Side-chain preferences of a nanobody directed at a DUF4936 family protein

The nanobody covers a largely helical surface of a DUF4936 family protein from Aquabacterium. Two helical stretches and their adjoining loops present a tryptophan, a methionine, leucines and alanines, interspersed with polar and charged side chains. All structures and shifts in binding described here are computed from modelled interfaces rather than measured.

Target sequence: MRSLYVYYKVEPAQADALREAVYRWHQGLRNDMPGLVAALHQRADTAVPGPLTWMETYHFNGHPSAQAWAAFEQLLEAQAAGLPPGILGPRHVERFDRLHAARNHD

Starting nanobody sequence: EVQLVESGGGLVQPGGSLRLSCAASGFTLSNFTMSWVRQAPGKGLEWIGRIGPMGDLKYNPSLQSLVTISRDNSKNTLYLQMNSLRAEDTATYYCARFDYFTGRLDYWGQGTTVTVSS

In silico complex, binder last:
Amino acid sequence: MRSLYVYYKVEPAQADALREAVYRWHQGLRNDMPGLVAALHQRADTAVPGPLTWMETYHFNGHPSAQAWAAFEQLLEAQAAGLPPGILGPRHVERFDRLHAARNHD
Amino acid sequence: EVQLVESGGGLVQPGGSLRLSCAASGFTLSNFTMSWVRQAPGKGLEWIGRIGPMGDLKYNPSLQSLVTISRDNSKNTLYLQMNSLRAEDTATYYCARFDYFTGRLDYWGQGTTVTVSS
Repeated sequence: MRSLYVYYKVEPAQADALREAVYRWHQGLRNDMPGLVAALHQRADTAVPGPLTWMETYHFNGHPSAQAWAAFEQLLEAQAAGLPPGILGPRHVERFDRLHAARNHD
Repeated sequence: EVQLVESGGGLVQPGGSLRLSCAASGFTLSNFTMSWVRQAPGKGLEWIGRIGPMGDLKYNPSLQSLVTISRDNSKNTLYLQMNSLRAEDTATYYCARFDYFTGRLDYWGQGTTVTVSS
């Protein structure tokens, strides 16, 4: 299972509006793409003073092909251009393949 | 520059069919959820349906049996097929791009007019 991680710095003054925008975005993406799991995280241990660090996480319950993943990454980048202000610098993208996961049977 | 241009409207008899087109430029159509919306004369906007980036379709339940949304990615064009047309389907038909961040349609075409006349 592949996961996509997208992280960036966020201006605190714009964080509330940006958080709501990402929430709506993820709701819409889940509605359009069965099996998509999308979430937004903030780094818990942020240096002070300074911007926030956020991370978007994405995976699918199925097994998308490499071509399907590339298409998904392209649409994320295209749609992200419409995000409201608040992101400082680039949106960084990392791809990880899962080696092991505990099953959710307990 | 983002642009949407609808075409294919015109006069059609009751029971007839039409296929409307929406040519997109300035963005890749398959990267966005796209909607069709119509407005009958003197009436409000009525949402017809949408196609998501991965091809997932959703329709207004009252219109679902009459319409089919499709797209051709090689032409960057969205389509609306309408069948069994009635006088009440007389309207201006718009295509529009969904803005996930506001929950509203942010770019609209100028519309194409369909007249169903007995």

Numbering runs sequentially along each chain, without an antibody scheme. In the starting model, the binder's first complementarity-determining loop, CDR1, lies against target Leu75, Ala78 and Gln79, CDR2 meets target Asp32 and Met33, and CDR3 covers the area around target Trp25. Each variant is made from and compared with the reference, the best design so far, which is initially the starting sequence.

(1) The first variant has phenylalanine in place of binder Asn31 in CDR1 and glutamine in place of Thr102 in CDR3. The asparagine rests on target Leu75 and Ala78, while the threonine grazes target Arg24. Predicted binding is about level with the reference, and neither change is kept. Phe31 adds contact with target Gln74, and Gln102 finds no steady partner. The changes may be neutral or may offset each other.

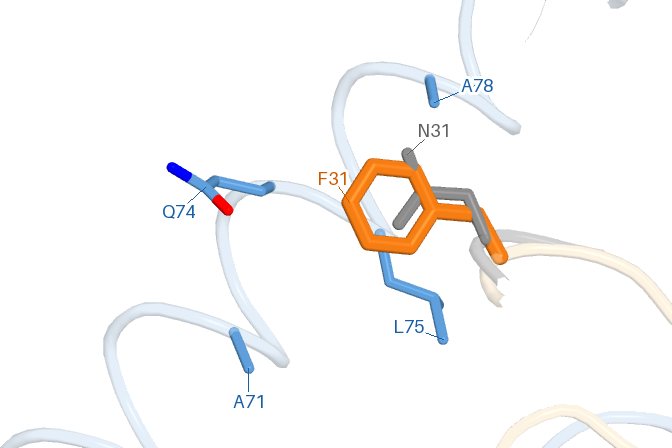
Phenylalanine (orange) in place of binder Asn31 (gray), with target Gln74, Leu75 and Ala78 (blue). Each close-up shows one of several predicted models, with close polar atoms joined by dashes; the text counts only contacts that most of the models share.

(2) Tryptophan stands in place of binder Asn31, beside target Leu75, and valine in place of Phe101, a CDR3 residue that contacts target Ala21, Trp25, Gln79, Gly82 and Leu83. The pair makes for a worse predicted binder. Trp31 reaches target Gln74, but Val101 retains only Ala21 and Leu83. The smaller side chain plausibly leaves this patch underfilled, although its effect is not isolated.

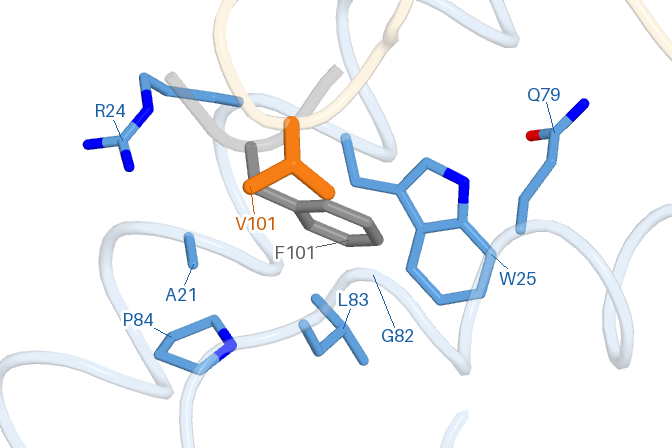
Valine in place of binder Phe101, with target Ala21, Trp25 and Leu83.

(3) Glutamine in place of binder Phe101, the ring lying against target Trp25 and Leu83, is the sole change. The modelled interface becomes far weaker, and no bound arrangement is predicted with confidence. A flexible, polar amide is probably a poor substitute for an aromatic ring on this mostly nonpolar patch.

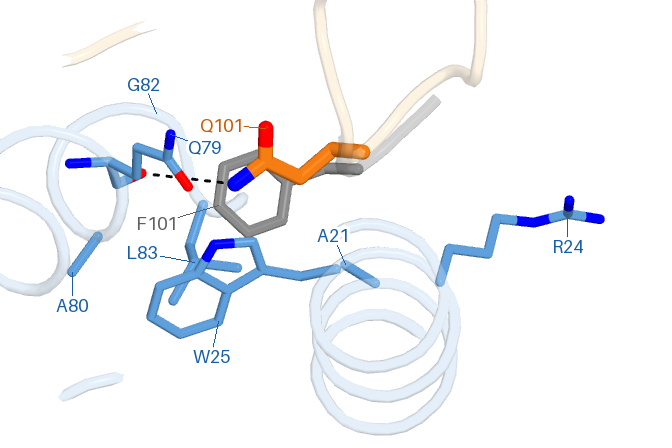
Glutamine in place of binder Phe101, with target Trp25, Gln79 and Leu83.

(4) Glutamine in place of Phe101 is now paired with methionine in place of Phe32, a CDR1 residue resting on target Ala78 and Gln79. The result is a large loss of predicted affinity. The binder cannot be placed reliably, and methionine evidently fails to rescue a change that is already damaging alone.

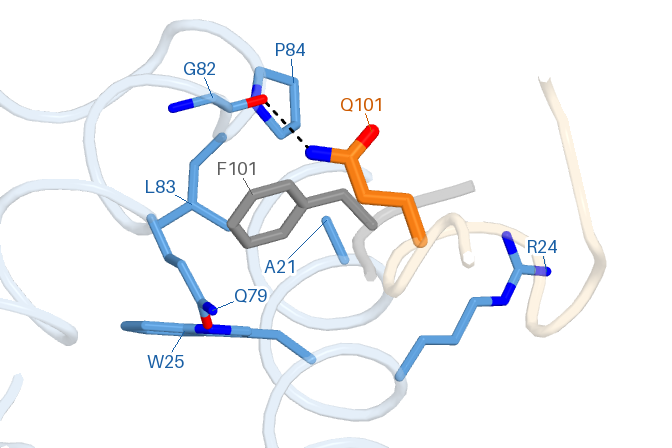
Glutamine in place of binder Phe101, with target Ala21, Trp25 and Gly82.

(5) Leucine in place of binder Phe101 presents an aliphatic side chain to the patch around target Trp25. Predicted affinity worsens sharply, and the binding geometry is uncertain. Hydrophobicity alone therefore seems insufficient, and the size and flat shape of the ring may matter.

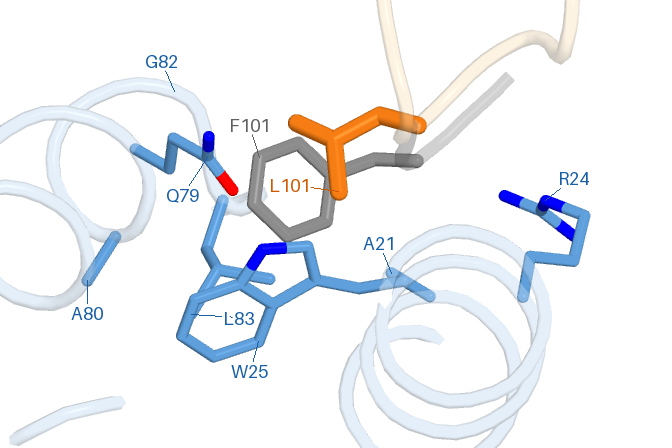
Leucine in place of binder Phe101, with target Ala21, Trp25 and Leu83.

(6) This variant carries leucine in place of Asp56 in CDR2 and glutamate in place of Gly103 in CDR3. The aspartate only brushes target Asn31 and Asp32, and the glycine has no steady contact. Predicted binding rises, and the variant becomes the reference. Leu56 settles against target Asp32 and Pro34, Glu103 lies against target Arg24, and binder Lys58 gains a hydrogen bond to the backbone of target Asn31. Removing a negative charge near an aspartate and adding one near an arginine could both help, but their contributions cannot be separated.

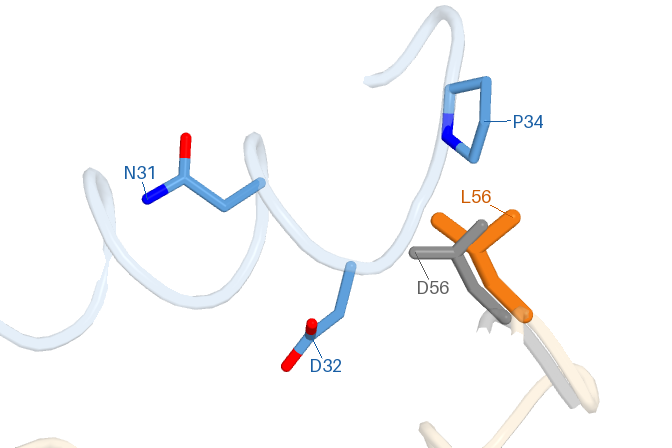
Leucine in place of binder Asp56, with target Asn31, Asp32 and Pro34.

(7) Leucine in place of binder Phe32, which contacts target Ala78 and Gln79, accompanies phenylalanine in place of Arg50, the CDR2 residue that forms a salt bridge with target Asp32. Together they make for a much worse predicted binder. No dependable complex emerges. Phenylalanine cannot supply the salt bridge, which is one likely cost, and losing the CDR1 ring may be another.

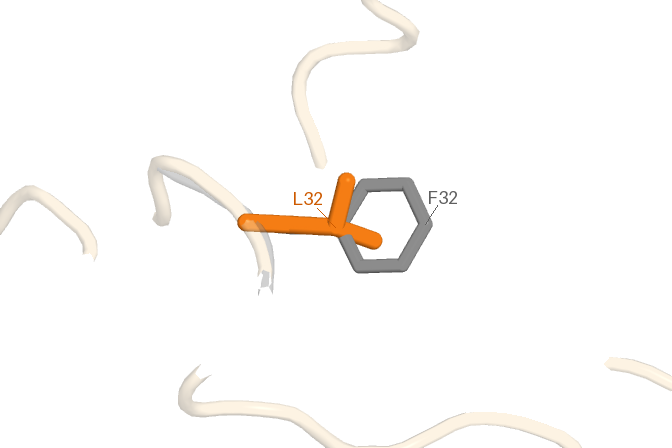
Leucine in place of binder Phe32, with the reference binder superimposed on the new pose and no target residue near enough to draw.

(8) The binder receives glutamate in place of Lys58 in CDR2 and histidine in place of Tyr100 in CDR3. The lysine bonds to the backbone of target Asn31, while the tyrosine spans target Trp25, Gly28, Leu29 and Gln79 and hydrogen-bonds to Asp32. The modelled interface becomes weaker. Glu58 has no steady partner, and His100 keeps the hydrogen bond but loses Leu29 and Gln79. Either loss could contribute, despite a new contact between binder Pro53 and target Asp32.

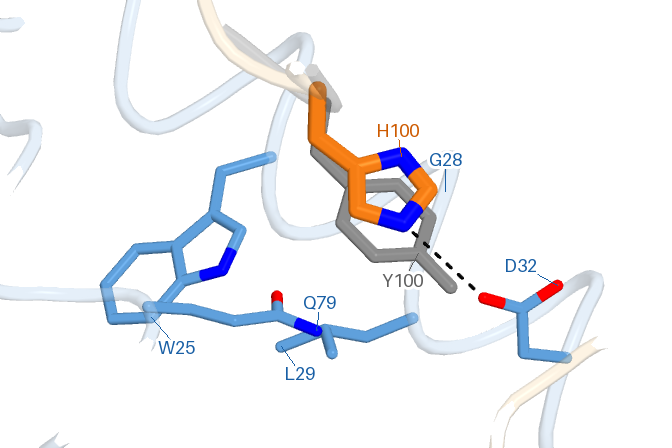
Histidine in place of binder Tyr100, with target Trp25, Gly28 and Asp32.

(9) Aspartate in place of binder Asn31, next to target Leu75 and Ala78, is combined with leucine in place of Tyr100, which reaches from target Trp25 to Asp32. A large loss of predicted affinity follows, with no trustworthy bound geometry. Leucine lacks both ring and hydroxyl, and aspartate brings charge to a nonpolar surface, so either may be responsible.

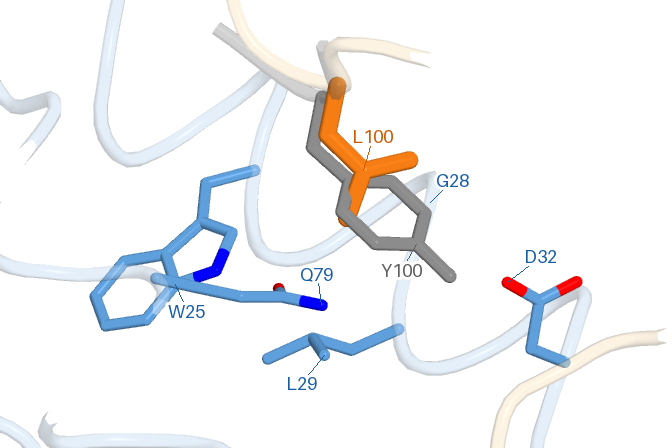
Leucine in place of binder Tyr100, with target Trp25, Leu29 and Asp32.

(10) Phenylalanine in place of binder Asn31 returns, now with asparagine in place of Asp99 in CDR3. The original Asn31 touches target Leu75 and Ala78, whereas Asp99 has no steady target contact. Predicted affinity improves, and both changes enter the reference. Phe31 adds target Gln74 and preserves a backbone hydrogen bond to Gln79, while Asn99 stays unengaged. Broader packing may help, but the same phenylalanine brings no net gain in variant 1, so the removed charge or the altered background may matter too.

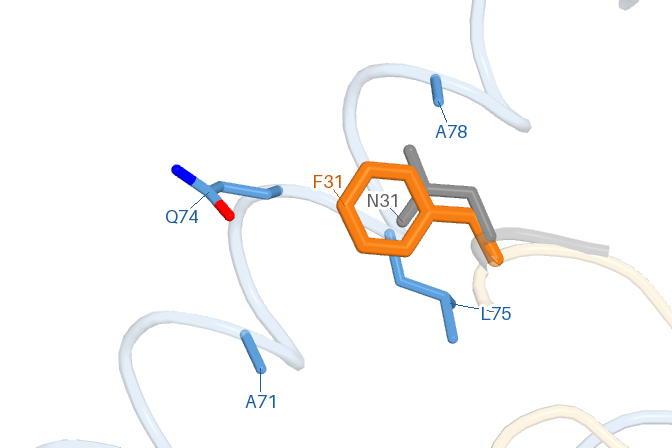
Phenylalanine in place of binder Asn31, with target Ala71, Gln74, Leu75 and Ala78.

(11) Serine in place of Thr33 in CDR1 and phenylalanine in place of Tyr100 alter residues that each hydrogen-bond to target Asp32. Predicted binding falls relative to the reference. Ser33 keeps its bond, whereas Phe100 loses Asp32 while retaining the ring's other contacts. This suggests a role for the tyrosine hydroxyl, without isolating it.

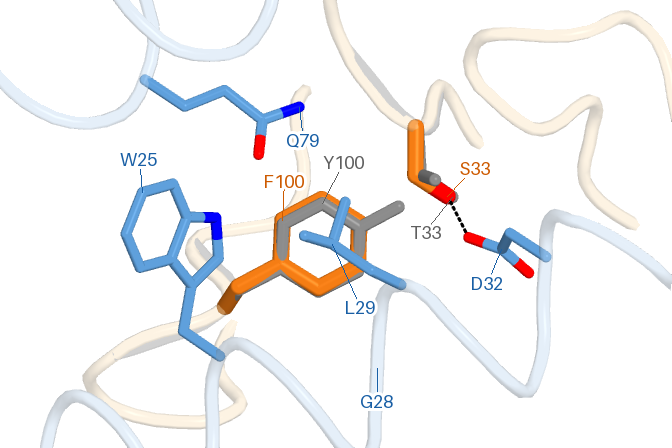
Phenylalanine in place of binder Tyr100 and serine in place of Thr33, with target Trp25 and Asp32.

(12) Alanine in place of binder Thr33, a hydrogen-bond partner of target Asp32, is the only change. It makes for a better predicted binder and is carried into the reference. Ala33 scarcely reaches the aspartate, so the contacts do not explain the gain. Possibly binder Arg50 and Tyr100 already satisfy that carboxylate, leaving the threonine dispensable.

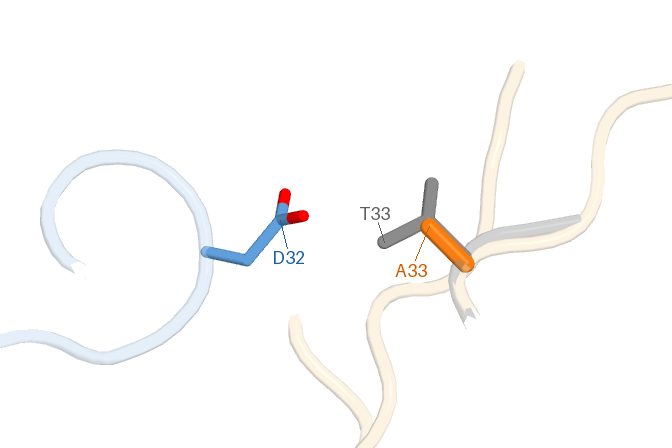
Alanine in place of binder Thr33, with target Asp32.

(13) Isoleucine stands in place of binder Phe101, which covers the patch around target Trp25 and Gln79 and now also makes a backbone hydrogen bond to target Arg24. The modelled interface becomes weaker. Ile101 retains most contacts but misses Gln79, again suggesting that the ring fits best. Elsewhere, target Asp32 gains a salt bridge with binder Lys58 and loses contact with binder Pro53.

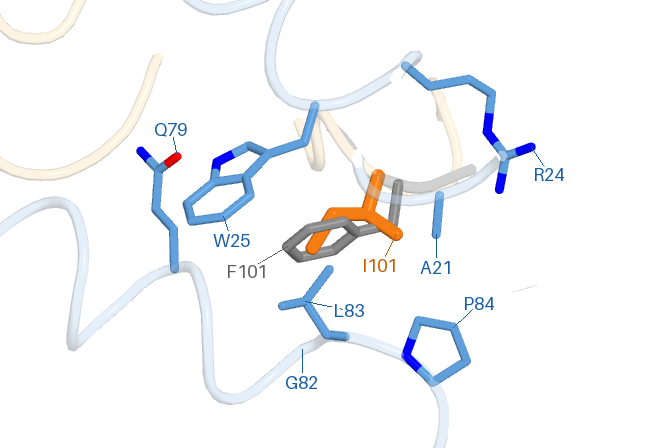
Isoleucine in place of binder Phe101, with target Arg24, Trp25 and Gln79.

(14) Threonine in place of binder Leu56, which rests on target Asp32 and Pro34, joins asparagine in place of Tyr100, the ring over target Gly28 and Leu29. The predicted loss of affinity is large. Asn100 keeps only Trp25 contact and a hydrogen bond to Gln79 on the target. Thr56 bonds to the backbone of target Asp32, while binder Lys58 loses its bond to the target backbone. The new polar contacts apparently cannot repay the lost packing.

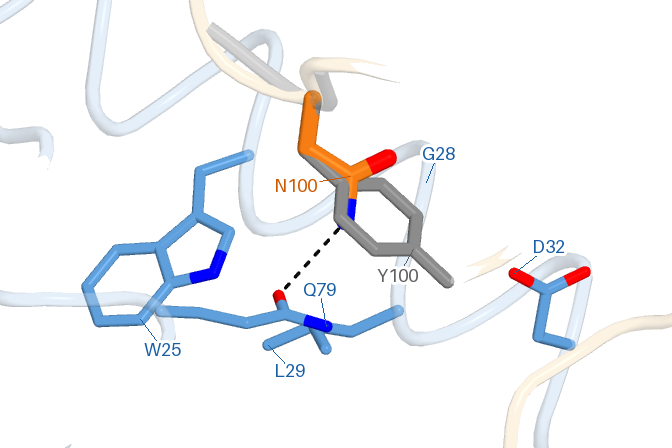
Asparagine in place of binder Tyr100, with target Trp25, Asp32 and Gln79.

(15) The binder takes aspartate in place of Phe32, which lies on target Ala78 and Gln79, and tyrosine in place of Thr102, which skims target Arg24. Predicted affinity worsens greatly. The nanobody docks differently, with its new aspartate forming a salt bridge to target Arg24 and Tyr102 hydrogen-bonding to target Glu20. These contacts probably reflect disruption of the original fit, perhaps because a charge replaces a packed ring.

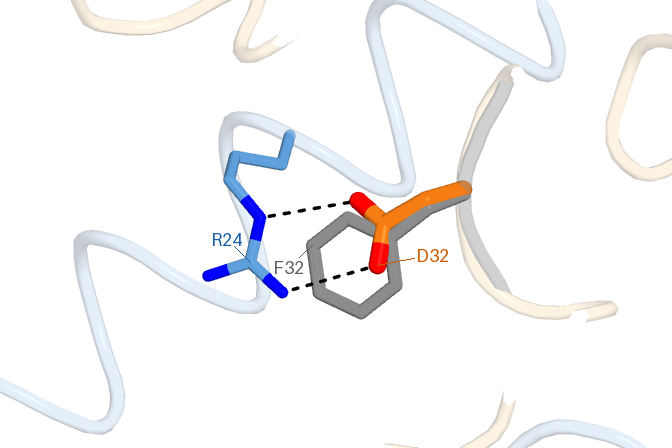
Aspartate in place of binder Phe32, with target Arg24 and the reference binder superimposed on the new pose.

(16) Leucine in place of binder Phe32, beside target Ala78 and Gln79, is paired with arginine in place of Pro53, a CDR2 residue touching target Asp32 and Met33. Predicted binding drops far below the reference, and the complex is too uncertain to assign contacts. Arginine may crowd the site or alter the loop, although leucine at position 32 also accompanies the large loss in variant 7.

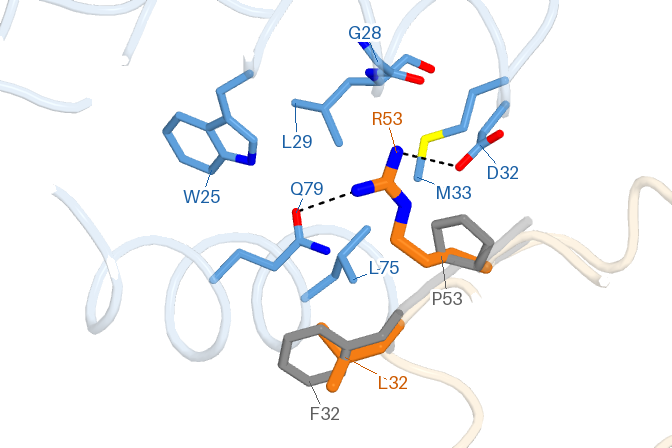
Arginine in place of binder Pro53 and leucine in place of Phe32, with target Asp32, Met33 and Gln79.

The best design overall is variant 12, which has a confidently modelled interface and is predicted to bind far better than the start. It carries Phe31, Ala33, Leu56, Asn99 and Glu103.

Final nanobody sequence: EVQLVESGGGLVQPGGSLRLSCAASGFTLSFFAMSWVRQAPGKGLEWIGRIGPMGLLKYNPSLQSLVTISRDNSKNTLYLQMNSLRAEDTATYYCARFNYFTERLDYWGQGTTVTVSS

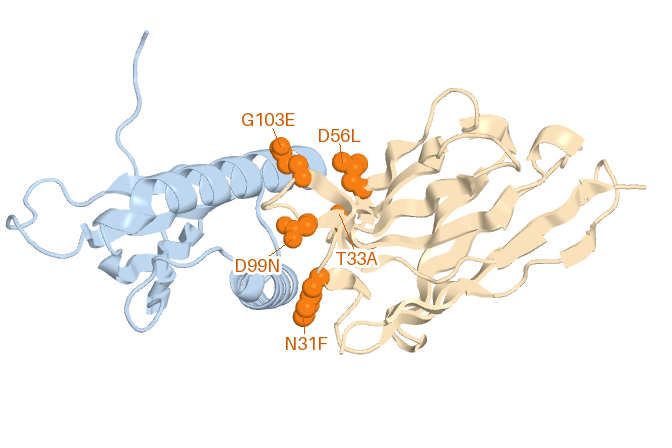
The final complex, with the target pale blue, the binder pale orange and side chains that differ from the start as orange spheres.

The predictions favor an aromatic centre in CDR3: phenylalanine at binder position 101 against target Ala21, Trp25 and Leu83, and tyrosine at 100, whose ring covers the helix while its hydroxyl reaches target Asp32. Around that aspartate they favor binder Arg50 for the salt bridge, Pro53 for packing and alanine over threonine at 33. Phenylalanines at binder positions 31 and 32 suit the helix bearing target Ala78, while nonpolar Leu56, hydrogen-bonding Lys58 and acidic Glu103 suit the margins. Only positions 33 and 101 are varied alone, so the other preferences are less certain. The predictions argue against aliphatic or polar replacements for Phe32, Tyr100 and Phe101, and against trading close packing for new hydrogen bonds or salt bridges.